# Fitting a minibinder to the helical face of an InsH transposase domain

The chemical problem at this site was to cover a patch of aliphatic and aromatic side chains while accommodating the histidines, hydroxyl groups and backbone around it. The target was a transposase InsH N-terminal domain-containing protein from Eubacteriales. All structures here were predicted, and every change in binding was a model's estimate, with nothing measured.

Target sequence: MRIWLFEVMFAVFRENTLHRQEKLFNNLSGMDPRYKKRLEESWAGLFYKHVFCQIDERLFSPLYSSDNGRPNFPINILVALEIIKHLKNFTDEVLFDAFAYDFQISYALGLRNIGERYFARRTFYDFRARLYQYTLEHTPRKEV

Starting 64-residue binder: SEEIIVRYKSKDGKFILSLFYRDGVLYIRLERPDGVKEQRIPEMLKEYIIMFMEFATKDDFEKQ

Predicted complex (target, then binder):
């Protein structure tokens, strides 16, 4: 089953990317402005703006507060990767390949050059294990 | 039974997207004409999933 939450929630999975652009010395700088605009309007642009930029790393401090295992890799990117895995229904292998080689995924994570960040798989697996084992019962702000 | 946090139905009536608790565990579920799928969601991601769902469903879904 190849259709999942992103495709359903947007009703149209747009072919990602046609942009009018700004001057950045990165992979966006070389992109046709029409593709850049489509990228900004895609699920990746929405995710970057409304989810990734809103991640508060302090909320995840408790995962590591009594352990010397804190990663040397950005926790907000690890959080976002786990969210994307669920929302796109990726396997871990597809997720890792997408992180490494898919510019739309990179864009969603605030990365503007393909392949500019690396993490060992154990870094992600350890993060996930802590995330699933963490059982703090916090009432989030009420949803209306 | 299930405690619904948010639920959206597509305007054409074909899809239902729900975030809910079952026995204290958080899930997301998509109901489609051809089947139902659900996934467990780590509790700490709840608010970010809610935030994305609100923006992603804005045009083509109605909140239940």
């Amino acid at each position: 089953m190849r259709i999942w939450l992103f495709e359903v929630m947007f009703a149209v999975f747009r072919e990602n990317t046609l942009h009018r652009q700004e001057k950045l010395f990165n992979n966006l700088s070389g992109m046709d402005p029409r593709y850049k605009k489509r990228l900004e309007e895609s699920w990746a642009g929405l995710f970057y703006k409304h989810v990734f930029c809103q991640i508060d790393e302090r909320l995840f401090s408790p995962l590591y507060s009594s352990d010397n295992g804190r990663p040397n890799f950005p926790i907000n990117i690890l959080v976002a990767l786990e969210i994307i895995k669920h929302l796109k229904n990726f396997t871990d292998e597809v997720l890792f390949d997408a992180f490494a080689y898919d510019f739309q995924i990179s864009y969603a994570l605030g990365l503007r050059n393909i392949g500019e960040r690396y993490f060992a798989r154990r870094t992600f697996y350890d993060f996930r294990a802590r995330l699933y084992q963490y059982t703090l019962e916090h009432t989030p702000r009420k949803e209306v | 039974s299930e405690e619904i946090i948010v639920r959206y139905k597509s305007k054409d009536g074909k899809f239902i997207l729900s975030l809910f608790y079952r026995d204290g565990v958080l899930y997301i579920r998509l109901e489609r004409p051809d089947g139902v799928k659900e996934q467990r969601i780590p509790e700490m991601l709840k608010e970010y999933i809610i935030m994305f769902m609100e923006f992603a469903t804005k045009d083509d879904f109605e909140k239940q």

In the starting model, the binder's helix laid M44, L45, Y48 and F52 against a target surface that included F47, V51, F60, I83 and L131. The binder's strands covered the target's N-terminal residues, and the loop leading into its helix passed the target's H86 and Y132. Each variant carried one swap and was compared with the template, meaning the best design up to that point.

## The helix and the loop leading into it

F55K, in the binder's helix, gave a better predicted binder and became the template. Both side chains packed against the target's H50, but the pose shifted. The binder's Q39 and R40 gained hydrogen bonds to the target's H86, while its I28 and L30 lost contact with the target's N-terminal stretch. Lysine may suit this spot because it offers a hydrocarbon stem for packing and a tip that is comfortable in water, though the shift could also account for the gain.

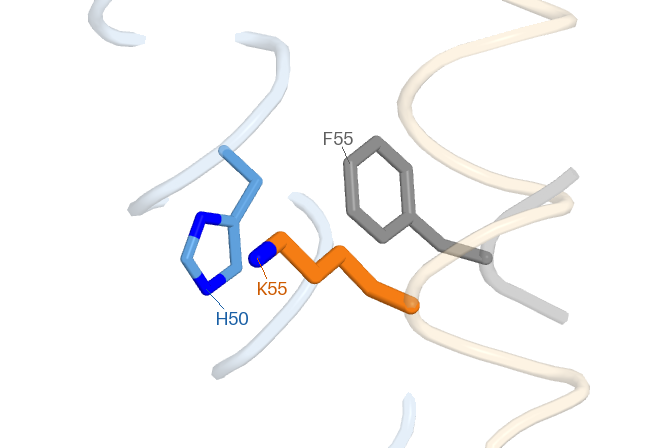
F55K beside the target's H50, with the old side chain in gray, the new one in orange and target residues in blue. Here and below, any dashes link polar atoms that lie close in one sampled model; some don't hold up in repeat predictions, and the text doesn't count them.

P42S, in the binder's loop, was predicted to be beneficial and was carried forward. Proline had packed against the target's H86, L131 and Y132. Serine gave up H86, kept the other contacts, and hydrogen-bonded to Y132 through its backbone and to T135 through its side chain. A small residue with both a hydroxyl and a backbone NH, which proline lacks, seems well matched to this partly polar spot.

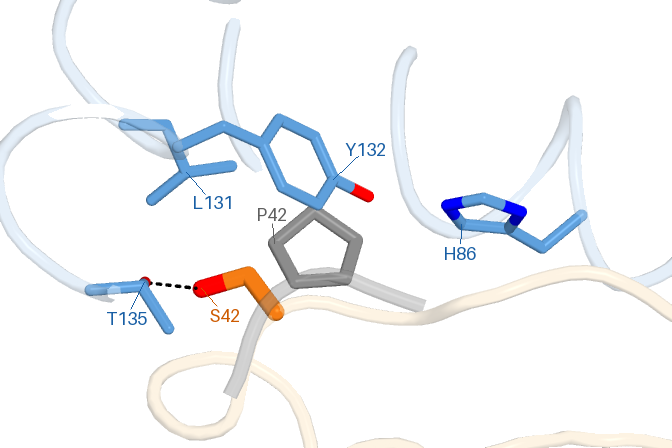
P42S with the target's H86, L131, Y132 and T135.

L45A, in the binder's helix, was predicted to be strongly deleterious. Leucine had sat among the target's F60, E82, I83 and L131, and with alanine the model could not place the binder reliably. A methyl group probably leaves too much of that largely nonpolar hollow empty.

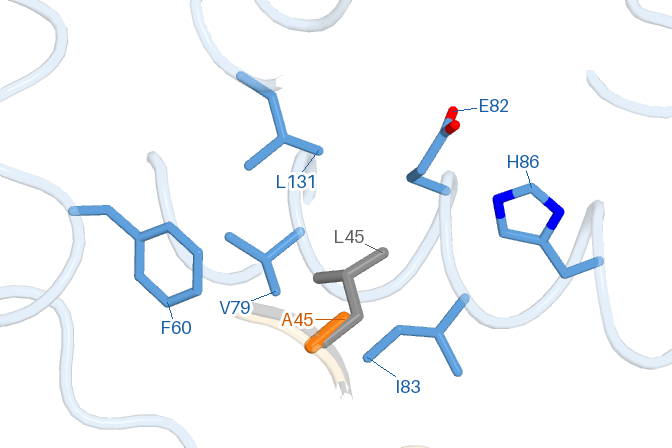
L45A, laid onto the template's pose, with the target's F60, V79, E82, I83, H86 and L131.

## The strands and the helix

The strand swap K37L produced a better predicted binder, which took over as the template. The binder's K37 had started against the target's M1 and W4 but by now had no consistent partner. Leucine only grazed the target's N89, and the pose moved again. So light a contact does not readily explain the gain.

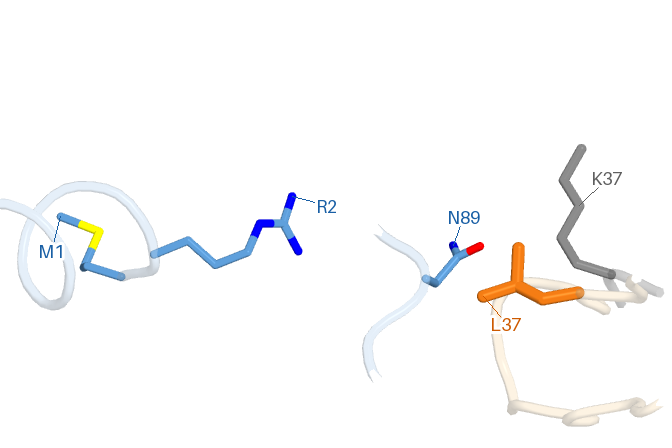
K37L with the target's M1, R2 and N89.

On this updated template, L45A made a far poorer predicted binder. The leucine's packing against the target's F60, E82, I83 and L131 again gave way to an uncertain pose, so the need for bulk here appeared to have survived the repositioning.

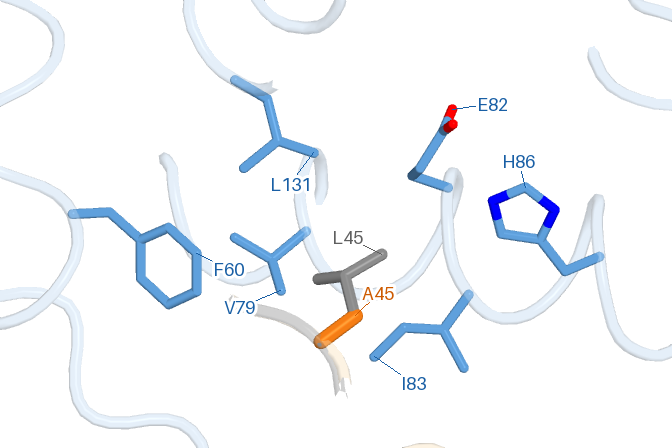
L45A, superimposed on the K37L template's pose, with the target's F60, V79, E82, I83, H86 and L131.

K55M was predicted to be deleterious, and lysine stayed. Methionine still lay against the target's H50, although the binder's F52 lost its contact with the target's L46. With both phenylalanine and methionine behind lysine, a charged or polar tip seemed to serve this helix position better than a wholly nonpolar group.

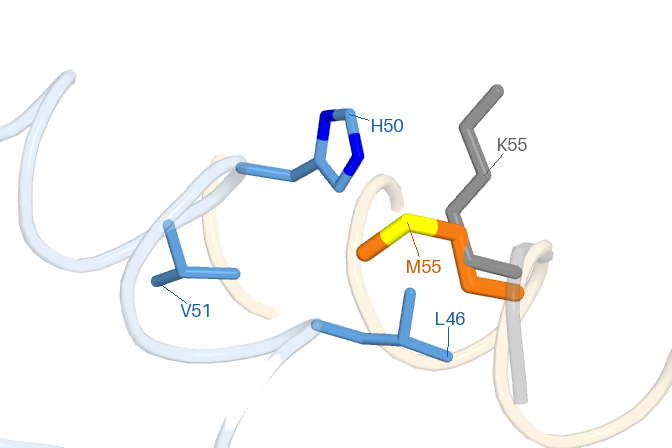
K55M with the target's L46, H50 and V51.

L30K, on a binder strand, was predicted to be beneficial and joined the template. The leucine had lacked a steady partner since the first pose shift. Lysine hydrogen-bonded to the backbone of the target's H86 and L87 and to N89, which it also packed against. Backbone carbonyls at the end of a helix often lack partners, so an ammonium group is a plausible fit there. The gain came even though the binder's Q39 lost some of its own contacts with H86 and N89.

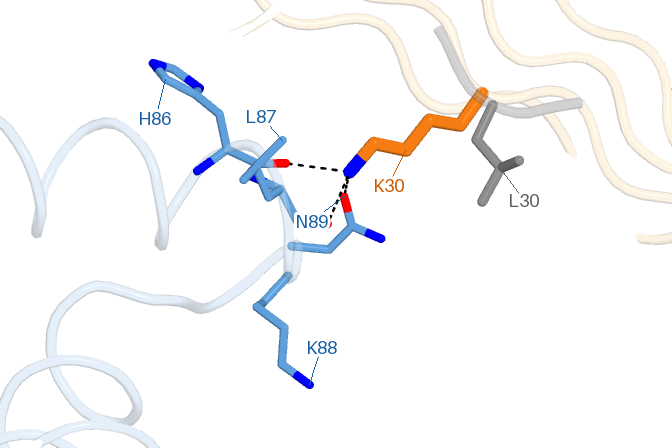
L30K with the target's H86, L87, K88 and N89.

## Around the target's H86 and Y132

Q39Y, on the neighboring binder strand, yielded a much poorer predicted binder. Glutamine had hydrogen-bonded to the target's H86, whereas tyrosine only brushed H86 and N89. The binder's L37 and R40 also lost their packing against the target's N89 and Y132, respectively. The rigid ring probably could not reproduce the flexible amide's geometry and disturbed its neighbors.

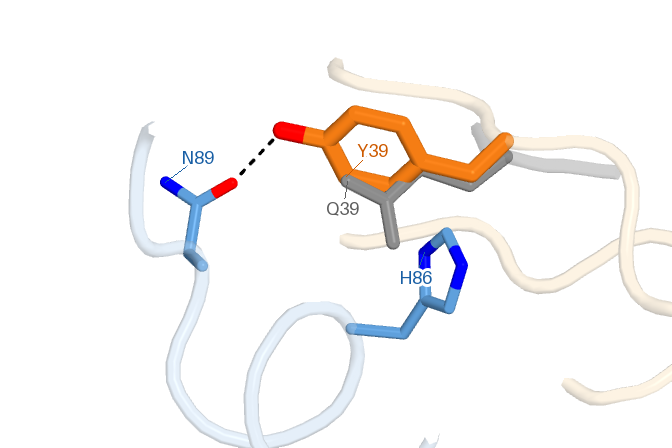
Q39Y with the target's H86 and N89.

For S42I, the prediction was strongly deleterious. The binder's serine had packed against the target's L131 and Y132 and hydrogen-bonded to Y132 and T135. Isoleucine lost all of this, retaining only a faint contact with the target's H86 in a shifted pose. Its branched side chain has no hydroxyl and may be too bulky for this part of the loop.

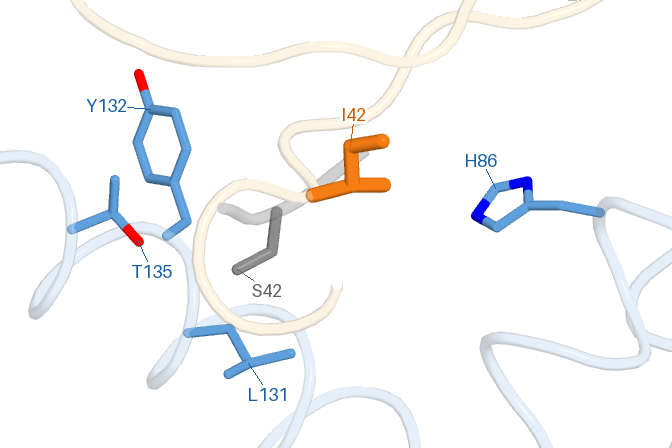
S42I with the target's H86, L131, Y132 and T135.

R40A, in the strand just before the loop, gave a poorer predicted binder. Arginine had packed against the target's Y132 and hydrogen-bonded to it through the backbone. Alanine made only marginal contact with the target's Y132 and H86, and the pose shifted. Since alanine has the same backbone groups, the long side chain presumably helped hold them in position.

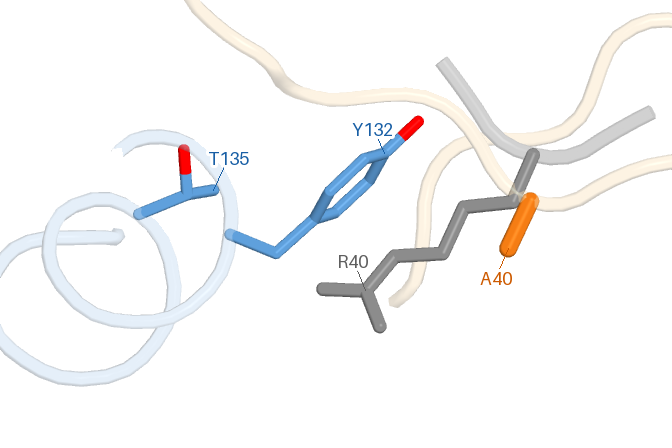
R40A with the target's Y132 and T135.

## The start of the binder's helix and the adjoining loop

L45K was predicted to be highly deleterious. Leucine had been packed against the target's F60, E82 and I83, and lysine left the model without a dependable pose. The nearby acidic E82 evidently did not compensate for putting a charge among nonpolar groups. Together with the alanine variants, this suggested a need for both bulk and hydrophobicity.

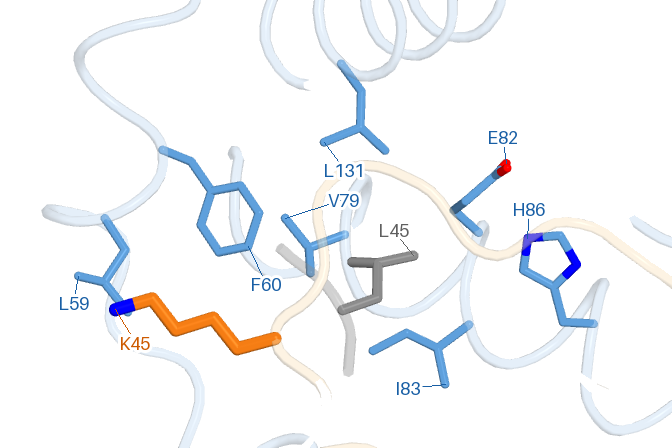
L45K, overlaid on the template's pose, with the target's L59, F60, V79, E82, I83, H86 and L131.

E43N was predicted to be neutral, leaving the template unchanged. Glutamate and asparagine each made only glancing contact with the target's T135, so shortening this side chain and removing its charge had little to disrupt.

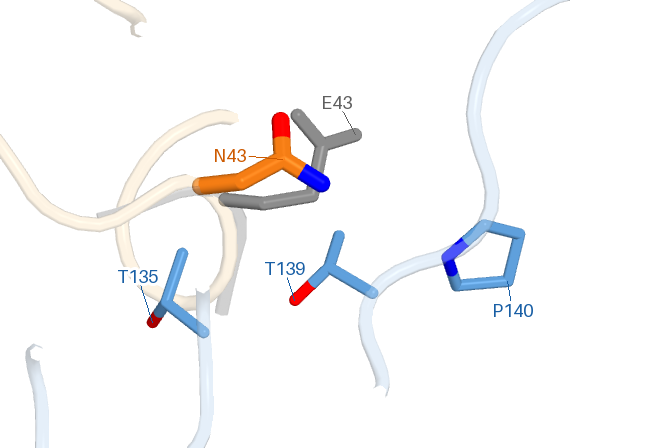
E43N with the target's T135, T139 and P140.

One position along, M44E made a far poorer predicted binder. Methionine had nestled against the target's F60, L63, L131 and Y134. Glutamate lost L63, kept the rest and added a hydrogen bond to the target's T135. That bond probably could not repay the cost of pulling a carboxylate out of water into such nonpolar surroundings.

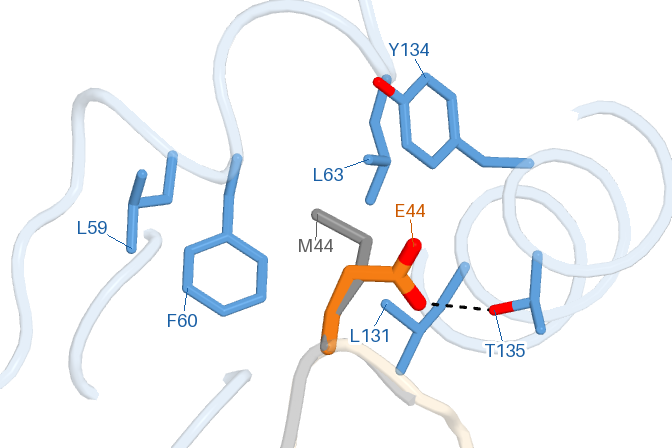
M44E with the target's L59, F60, L63, L131, Y134 and T135.

The loop swap I41L left predicted binding about the same and was not kept. Both isomers packed against the target's H86. The binder's I28 and Q39 gained packing on H86, and its E43 on the target's T135, without a clear benefit. The position apparently accepted either branching pattern.

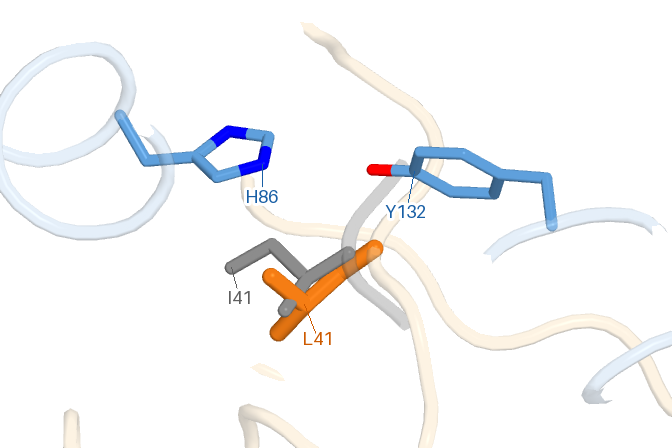
I41L with the target's H86 and Y132.

S42G was predicted to be strongly deleterious. Glycine only skimmed the target's L131, Y132 and T135 and made none of serine's hydrogen bonds. A new backbone hydrogen bond from the binder's E43 to the target's T135 did not make up for that. Smallness alone was therefore not enough. Proline, isoleucine and glycine all lack serine's hydroxyl, which points to that group, although glycine may also have loosened the loop.

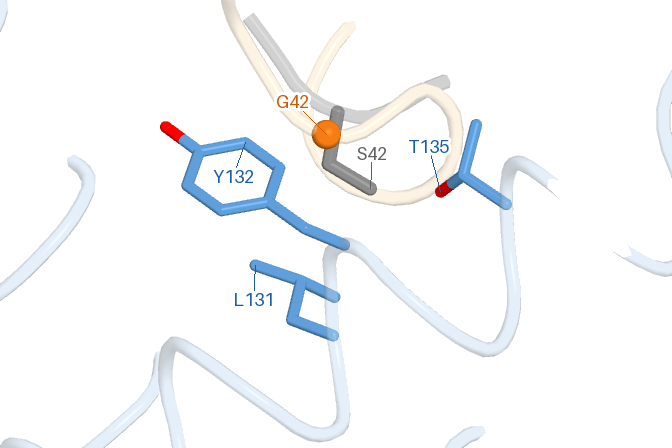
S42G with the target's L131, Y132 and T135.

E43Q came out neutral in the prediction, and glutamate was retained. Glutamate had lightly touched the target's T135, and glutamine grazed both T135 and T139. As with asparagine, the charge at this peripheral position seemed to matter little.

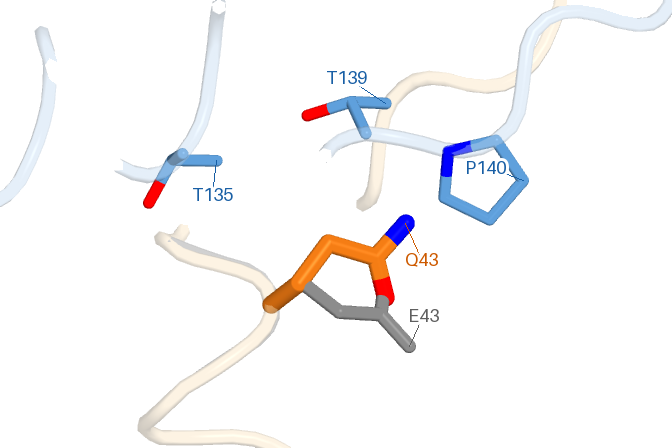
E43Q with the target's T135, T139 and P140.

## What this target wants from a binder

The best design carried L30K/K37L/P42S/F55K. It was a far better predicted binder than the starting design, with a confidently modelled interface that no longer included the original contacts with the target's N-terminal stretch.

Final binder sequence: SEEIIVRYKSKDGKFILSLFYRDGVLYIRKERPDGVLEQRISEMLKEYIIMFMEKATKDDFEKQ

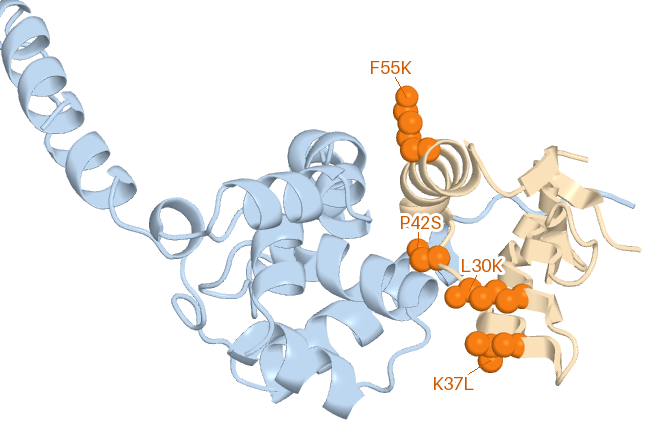
The final complex, with the target in pale blue, the binder in pale orange and the side chains that differ from the start as orange spheres.

The predictions favored a nonpolar center, with the binder's M44 and L45 filling the surface around the target's F60, L63, I83 and L131. The binder's Y48 and F52 extended that packing toward the target's F47, V51, I55 and L87, though neither was tested by a swap.

Around that center, the predictions favored well-placed polar groups: the binder's S42 for the target's Y132 and T135, K30 for the backbone of H86 and L87 and for N89, Q39 for H86, and R40 along Y132. Lysine was preferred at binder position 55, beside the target's H50, and leucine at 37 for less clear reasons. Position 41 accepted isoleucine or leucine, and 43 accepted glutamate or either amide.

The changes predicted to hurt most were a charge at binder position 44 or 45, loss of bulk at 45, tyrosine at 39, and isoleucine or glycine at 42. Trimming R40 to alanine or putting methionine at 55 was also disfavored, though less severely.